# Antibody Fv variants against a DUF7683 domain

The target is a DUF7683 domain-containing protein from Vibrionaceae, possibly just one domain of it.

Target sequence: MFELEFFDKETEELLEERTLSALTNEDVYRIFGFHLEGNCADVDFEQLKQIESIVGGSFNREGRDVFICEVQG

Its binding site spans strands and loops, mixing acidic side chains with aromatic and other nonpolar ones. The binder is an antibody Fv.

Starting design: VH: QVQLVQSGAEVKKPGSSVKVSCKASHGGFRLYSSHWVRQAPGQGLEYLGYIKHHNLVTNYNEKFKGRVTITADKSTSTAYMELSSLRSEDTAVYYCARRDQRQGGDNSEYWGQGTMVTVSS VL: DVVMTQSPLSLPVTLGQPASISCRSSQSLVNSYGDTALYWFQQRPGQSPRRLIYKVSNRDSGVPDRFSGSGSGTDFTLKISRVEAEDVGVYYCMQAVQDLLTFGQGTKLEIK

Predicted structure:
Amino acid sequence: MFELEFFDKETEELLEERTLSALTNEDVYRIFGFHLEGNCADVDFEQLKQIESIVGGSFNREGRDVFICEVQG
Amino acid sequence: QVQLVQSGAEVKKPGSSVKVSCKASHGGFRLYSSHWVRQAPGQGLEYLGYIKHHNLVTNYNEKFKGRVTITADKSTSTAYMELSSLRSEDTAVYYCARRDQRQGGDNSEYWGQGTMVTVSS
Amino acid sequence: DVVMTQSPLSLPVTLGQPASISCRSSQSLVNSYGDTALYWFQQRPGQSPRRLIYKVSNRDSGVPDRFSGSGSGTDFTLKISRVEAEDVGVYYCMQAVQDLLTFGQGTKLEIK
């Protein structure tokens, strides 16, 4: 299971968490070029757009750092 | 620039326990792992174990299994190491290190200032 | 367990001369991602360890370019091209190919 985490760039506080139920291990490998294997990775602009196309919607990234983490269900 | 601040020096009796804290004031706590290393006077570095902040998974050097417990608190950005059943041979400086565990991350690593733990009767 | 063996354990050097420290691992340090998880640390007298080199040959920010790392598989070397007085201390190699980290015994560098 995967989760997006949004941090304020200035304060570094966690602003938002979103579970990505529709995102598969195969999607992550296609987007990032590696499996997370229980770890996290930075999410850049293009990677975030690809995630949005799979899970639907649009995420506010203005003034934020975005990370993806693999979490145990 | 990240700084890790450890709790102060402790003097303990044999058979007691010590709990050392390691706090960072910067965000991103979840993306790191905390590692604990000790150094007895005049000796090399000895690894105790780690905790991954993301999922709180721990693993310990077999030498210390049963006596060491490593925990973390996201809300305070603090990791802890507790060593029980202390012996004189546990007298050492205890260091924490925070390592980036991200795939494709920046390979950052930070060390605390060390905490002297003296075990004497 | 991955055993890390350093040589020499004591290294007296004349100021301005080069120094070389060897580290050998009991097994390959190449992980499943193709990275070689070998690291070098400096510990000056009375200080915490400071990482100098990550993944064999990458210098950390603020590390002088007289420090360089090389090697592959199981054999690694830290070189200091011209030793300065501030380089006195103990140097450790470390592996992170496995979950549990291990350090070499340390090499004490002293000025003759």

Numbering is sequential along each chain. Binder residues carry a VH or VL label, and unlabelled residues are the target's. Each step swaps residues in the template, the best design so far. All structures and binding outcomes are computed, not measured.

## VH R102→K

With VH R102→K, predicted affinity is about level with the template's. This CDR-H3 arginine rests against C40 and F67 and forms a salt bridge with D42. The lysine cannot be placed reliably, so contacts do not explain the tie. The template stays.

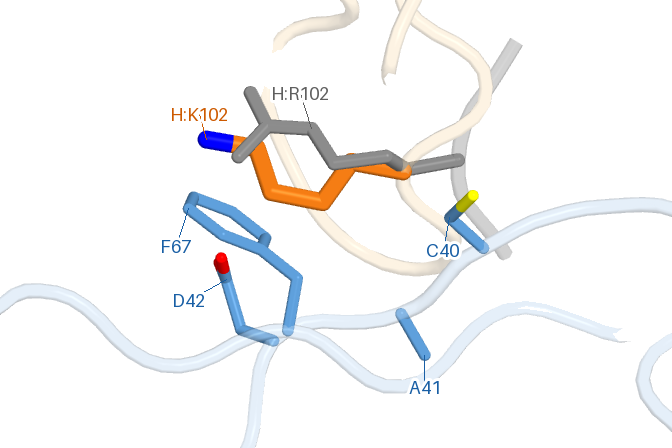
VH R102→K near C40, D42 and F67, with the old side chain gray, the new one orange and target residues blue. Dashes in these pictures mark polar contacts in a single prediction; only those that persist from model to model count as bonds in the text.

## VH H26→K, G27→Y and Q103→R

If VH H26→K, G27→Y and Q103→R go ahead, the template is expected to be roughly matched as a binder. In CDR-H1, VH K26 gives up a marginal contact with E12. VH Y27 lies against F7 and E12 and hydrogen-bonds to D65, where glycine only grazed E12.

In CDR-H3, VH R103 keeps glutamine's F34 contact and backbone pairing with C40, adding an E37 salt bridge and a hydrogen bond to the L36 backbone. The extra contacts bring no clear net gain, and none of the swaps is kept.

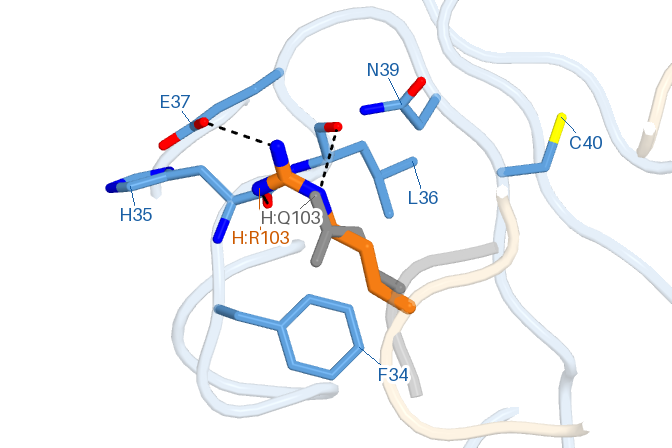
VH Q103→R beside F34, L36, E37 and C40.

## VH R30→K

For VH R30→K, the predicted binding verdict is neutral. This CDR-H1 arginine forms salt bridges with E3, E5 and E17. Lysine keeps those to E3 and E17 and still touches E5, while VH L31 loses its C40 contact. Either positive side chain seems to suit this acidic cluster. The template keeps arginine.

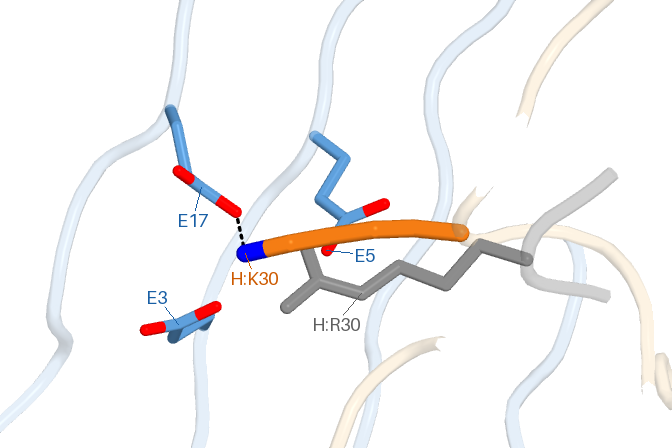
VH R30→K with E3, E5 and E17.

## VH K52→Y

Following VH K52→Y, the Fv is predicted to bind less tightly. The CDR-H2 lysine only brushes N39, and the tyrosine's placement is uncertain, leaving the loss unexplained. Lysine stays.

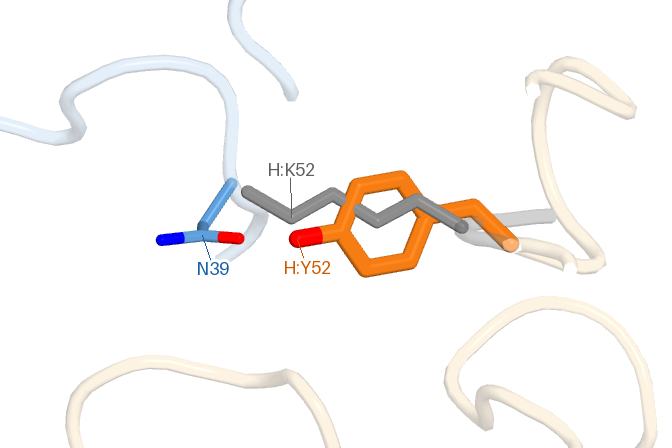
VH K52→Y near N39.

## VL Y33→I

Evaluated with VL Y33→I, the Fv is modelled to bind about as strongly as the template. This CDR-L1 swap trades tyrosine's faint contact with E37 for nonpolar packing against F34, apparently an even exchange. It is not carried forward.

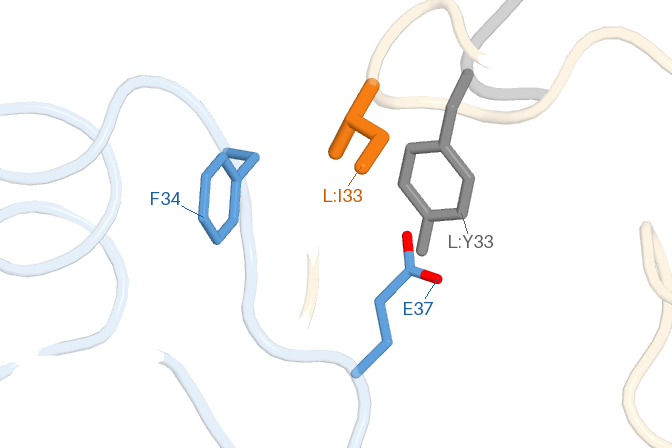
VL Y33→I near F34 and E37.

## VH Q103→V

As a result of VH Q103→V, predicted affinity increases. Both residues sit against F34 and make a backbone-to-backbone hydrogen bond with C40, so the contacts alone do not explain the gain. A nonpolar side chain may suit the F34 ring better than glutamine's amide does. This variant becomes the template.

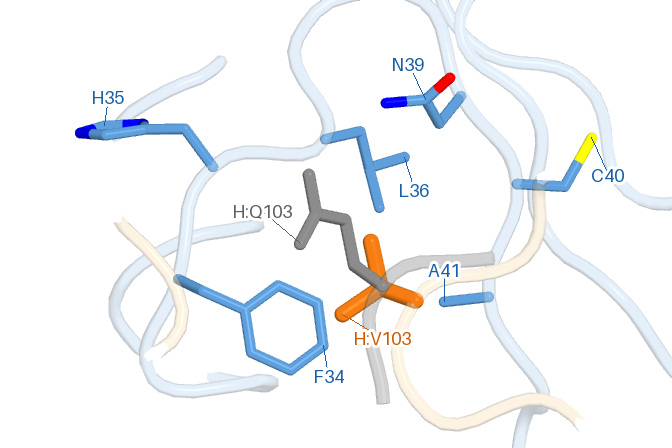
VH Q103→V beside F34, L36, N39 and C40.

## VH H54→R

With VH H54→R, computed affinity falls below the template's. The CDR-H2 histidine nestles against N39, C40 and C69 and hydrogen-bonds to the backbones of G38 and E70. Arginine has no dependable modelled position, but a long, flexible chain may be a poor substitute for that compact ring. Histidine stays.

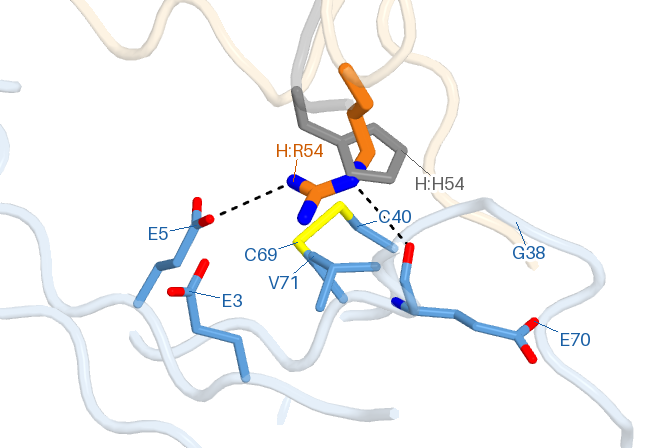
VH H54→R among G38, C40, C69 and E70.

## VH N55→S

If VH N55→S is made, the variant is predicted to outperform the template. The CDR-H2 asparagine only skims G38 and E70, and serine makes no consistent contact with the target, so the contacts offer no explanation. Serine joins VH V103 in the template.

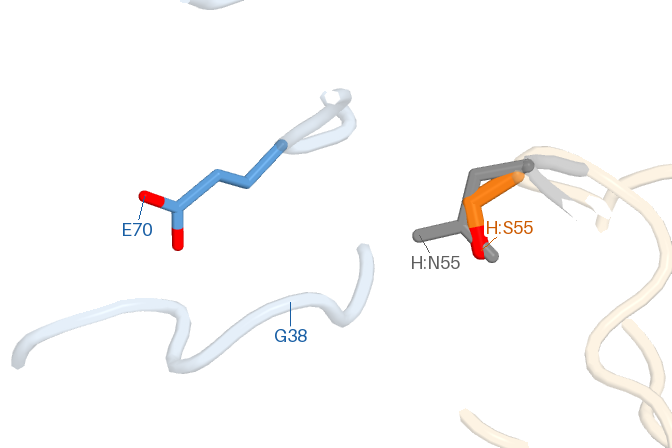
VH N55→S near G38 and E70.

## VL Y33→R

For VL Y33→R, the computed binding verdict is unfavorable. In the current template, tyrosine lies against F34 and hydrogen-bonds to the backbones of H35 and L36. Arginine retains only the F34 contact, and VH R30 loses its packing against E5.

Isoleucine was tolerated on the starting template, so the problem may be a charge beside F34 as much as the missing hydrogen bonds. Tyrosine stays.

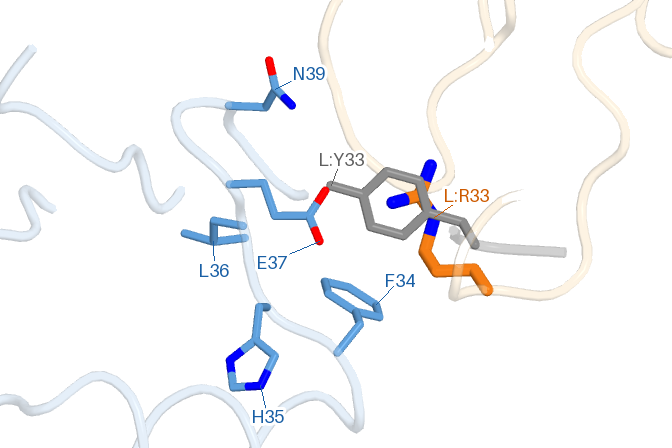
VL Y33→R with F34, H35 and L36.

## VL S32→R

Following VL S32→R, the Fv is expected to bind less tightly. The CDR-L1 serine hydrogen-bonds to E37. Arginine lies along E37 and forms a salt bridge with it, but neighboring VL Y33 loses its bond to the L36 backbone. The added bulk may unsettle the loop enough to outweigh the charge pairing. Serine stays.

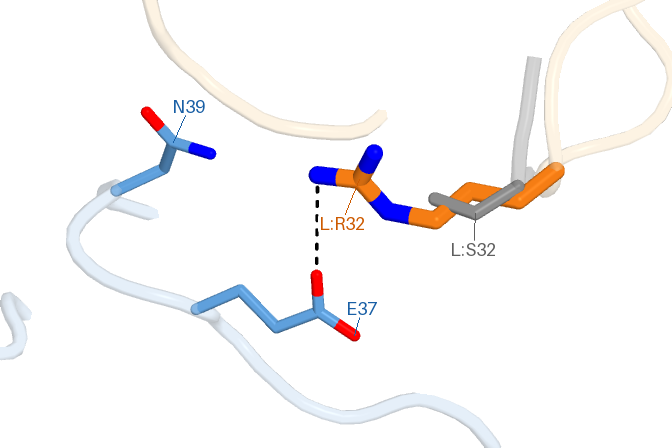
VL S32→R beside E37 and N39.

## VH H26→M, H54→K and R102→K

Evaluated with VH H26→M, H54→K and R102→K, the Fv is predicted to bind far more weakly than the template. VH M26, like histidine, hardly reaches E12. VH K54 gives up the backbone bonds to G38 and E70 and pairs with E3, E5 and E17, while VH R30 loses its E3 salt bridge and E5 packing. VH K102 keeps the D42 salt bridge and F67 contact but leaves C40.

VH K54 may compete with VH R30 for the same acids, though the loss cannot be assigned to one swap. None is kept.

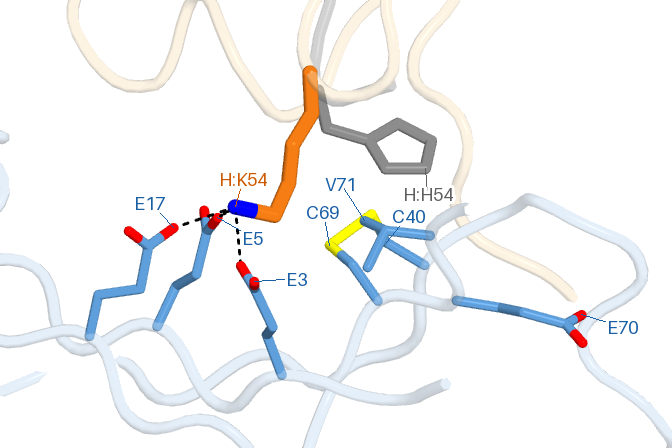
VH H54→K with E3, E5, E17, C69 and V71.

## VH R102→K on the current template

As a result of VH R102→K alone, predicted affinity decreases. Lysine touches F67 but lacks arginine's D42 salt bridge and C40 contact. Elsewhere, VH H54 loses N39, while VH K52 and VH Q101 gain hydrogen bonds to the backbones of G38 and C40, respectively.

The same swap was neutral in the starting design, so its cost appears to depend on the surrounding residues. Arginine stays.

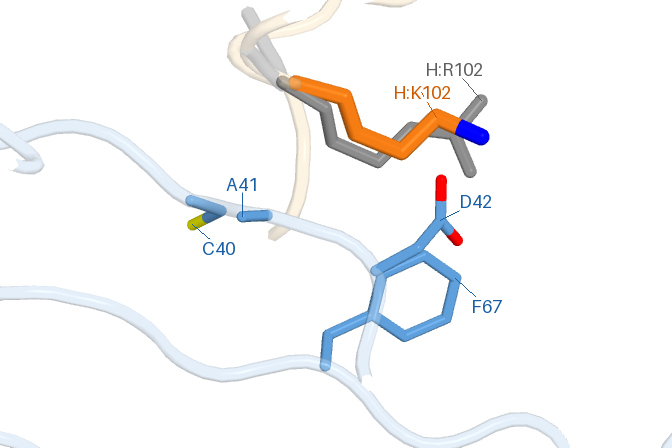
VH R102→K beside C40, A41, D42 and F67.

## VH R102→Y

With VH R102→Y, modelled affinity is lower than the template's. Tyrosine covers C40, D42 and F67 but cannot form arginine's salt bridge, and VH R30 loses its packing against E5. Packing alone seems insufficient next to the acidic D42. The template is unchanged.

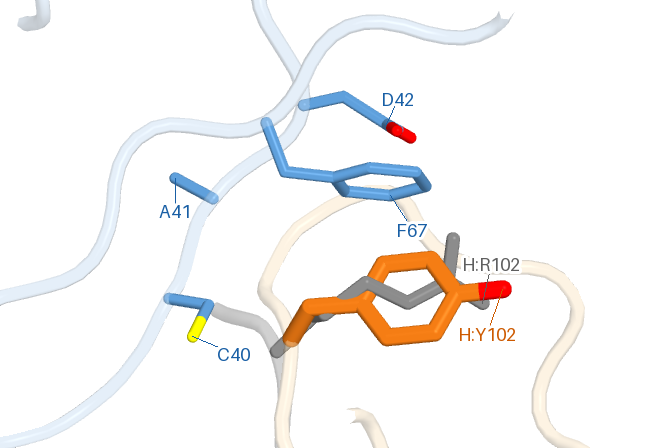
VH R102→Y with C40, D42 and F67.

## VH L31→V

If VH L31→V goes ahead, the template is predicted to remain the better binder. The CDR-H1 leucine spans C40 and F67, whereas valine touches F7 and F67. VH Q101 picks up a C40 contact, and VH H54 loses N39. Valine may be too short to fill the same nonpolar space, and leucine stays.

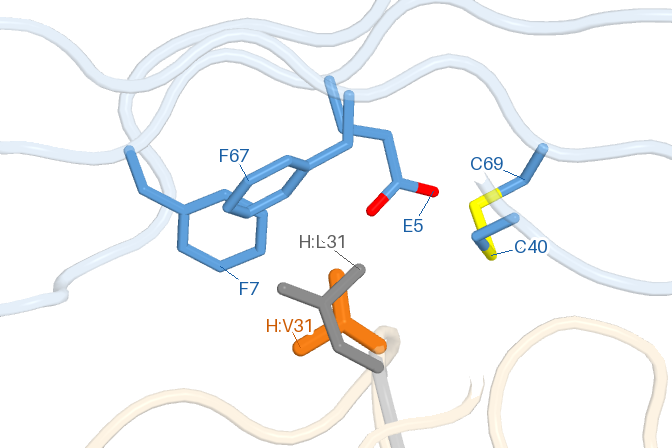
VH L31→V among F7, C40 and F67.

## VH G28→R, R30→K and V103→W

For VH G28→R, R30→K and V103→W, the predicted binding verdict is strongly favorable. Where glycine scarcely met the target, VH R28 in CDR-H1 stretches across F7, E12 and F67 and forms salt bridges with E12 and D65. VH K30 keeps the bridges to E5 and E17 but not E3.

VH W103 preserves valine's F34 contact and C40 backbone pairing, spreads over L36, E37 and N39, and hydrogen-bonds to the H35 and L36 backbones. Elsewhere, VH S55 meets V71, VH R102 meets A41 and VH Q101 pairs with the C40 backbone, while VL Y33 loses its L36 bond.

The larger side chains at VH 28 and VH 103 plausibly contribute, but neither swap is tested alone. All three are kept.

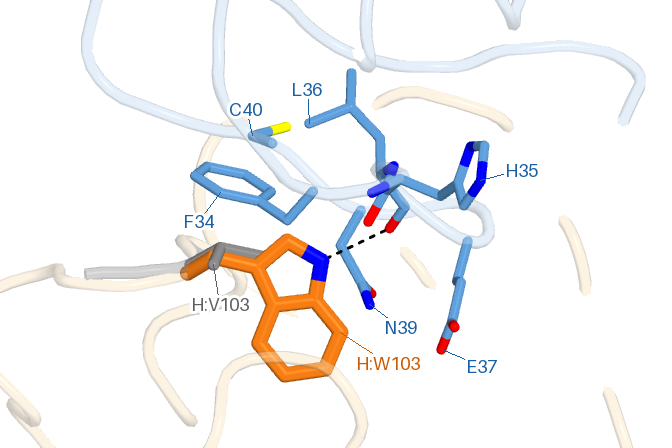
VH V103→W with F34, H35, L36, E37, N39 and C40.

## VH G28→R, R30→K, N55→S and Q103→W together

The best design overall carries these four changes from the start, with VL unaltered. It is predicted to bind far better than the starting design, and its interface is modelled with confidence.

Final design: VH: QVQLVQSGAEVKKPGSSVKVSCKASHGRFKLYSSHWVRQAPGQGLEYLGYIKHHSLVTNYNEKFKGRVTITADKSTSTAYMELSSLRSEDTAVYYCARRDQRWGGDNSEYWGQGTMVTVSS VL: DVVMTQSPLSLPVTLGQPASISCRSSQSLVNSYGDTALYWFQQRPGQSPRRLIYKVSNRDSGVPDRFSGSGSGTDFTLKISRVEAEDVGVYYCMQAVQDLLTFGQGTKLEIK

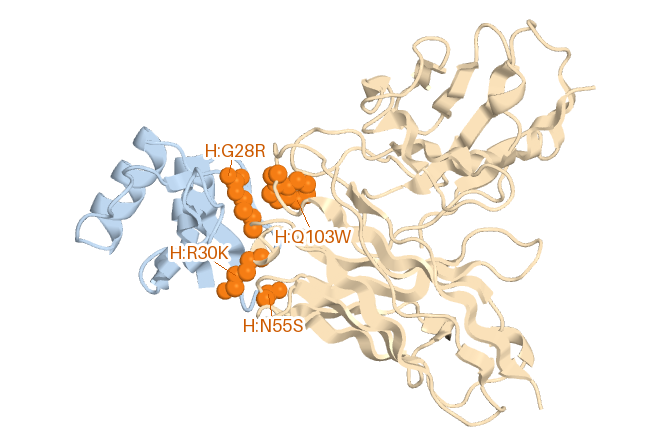
The whole final complex, with the target pale blue, the binder pale orange and side chains that differ from the start as orange spheres.

## What this target wants from a binder

The predictions favor positive side chains facing particular acids: arginine or lysine at VH 30 for the E3, E5 and E17 cluster, and arginine at VH 102 for D42. They also favor a nonpolar residue at VH 103 against F34, with its backbone paired to C40. Valine helps there by itself, while tryptophan there and arginine at VH 28, facing E12 and D65, are supported only as part of a combined change.

Around C40, the preferred residues are leucine at VH 31 and histidine at VH 54, with lysine at VH 52 and serine at VH 55 nearby. Along the F34 to E37 loop, the predictions favor serine at VL 32 and tyrosine at VL 33, where isoleucine was also tolerated in the starting design.

They argue against adding positive charge simply because the target is acidic: arginine at VH 54, VL 32 or VL 33 weakens predicted binding, at VL 32 despite a new salt bridge. They also disfavor tyrosine at VH 52 or VH 102, valine at VH 31 and, on the improved template, lysine at VH 102.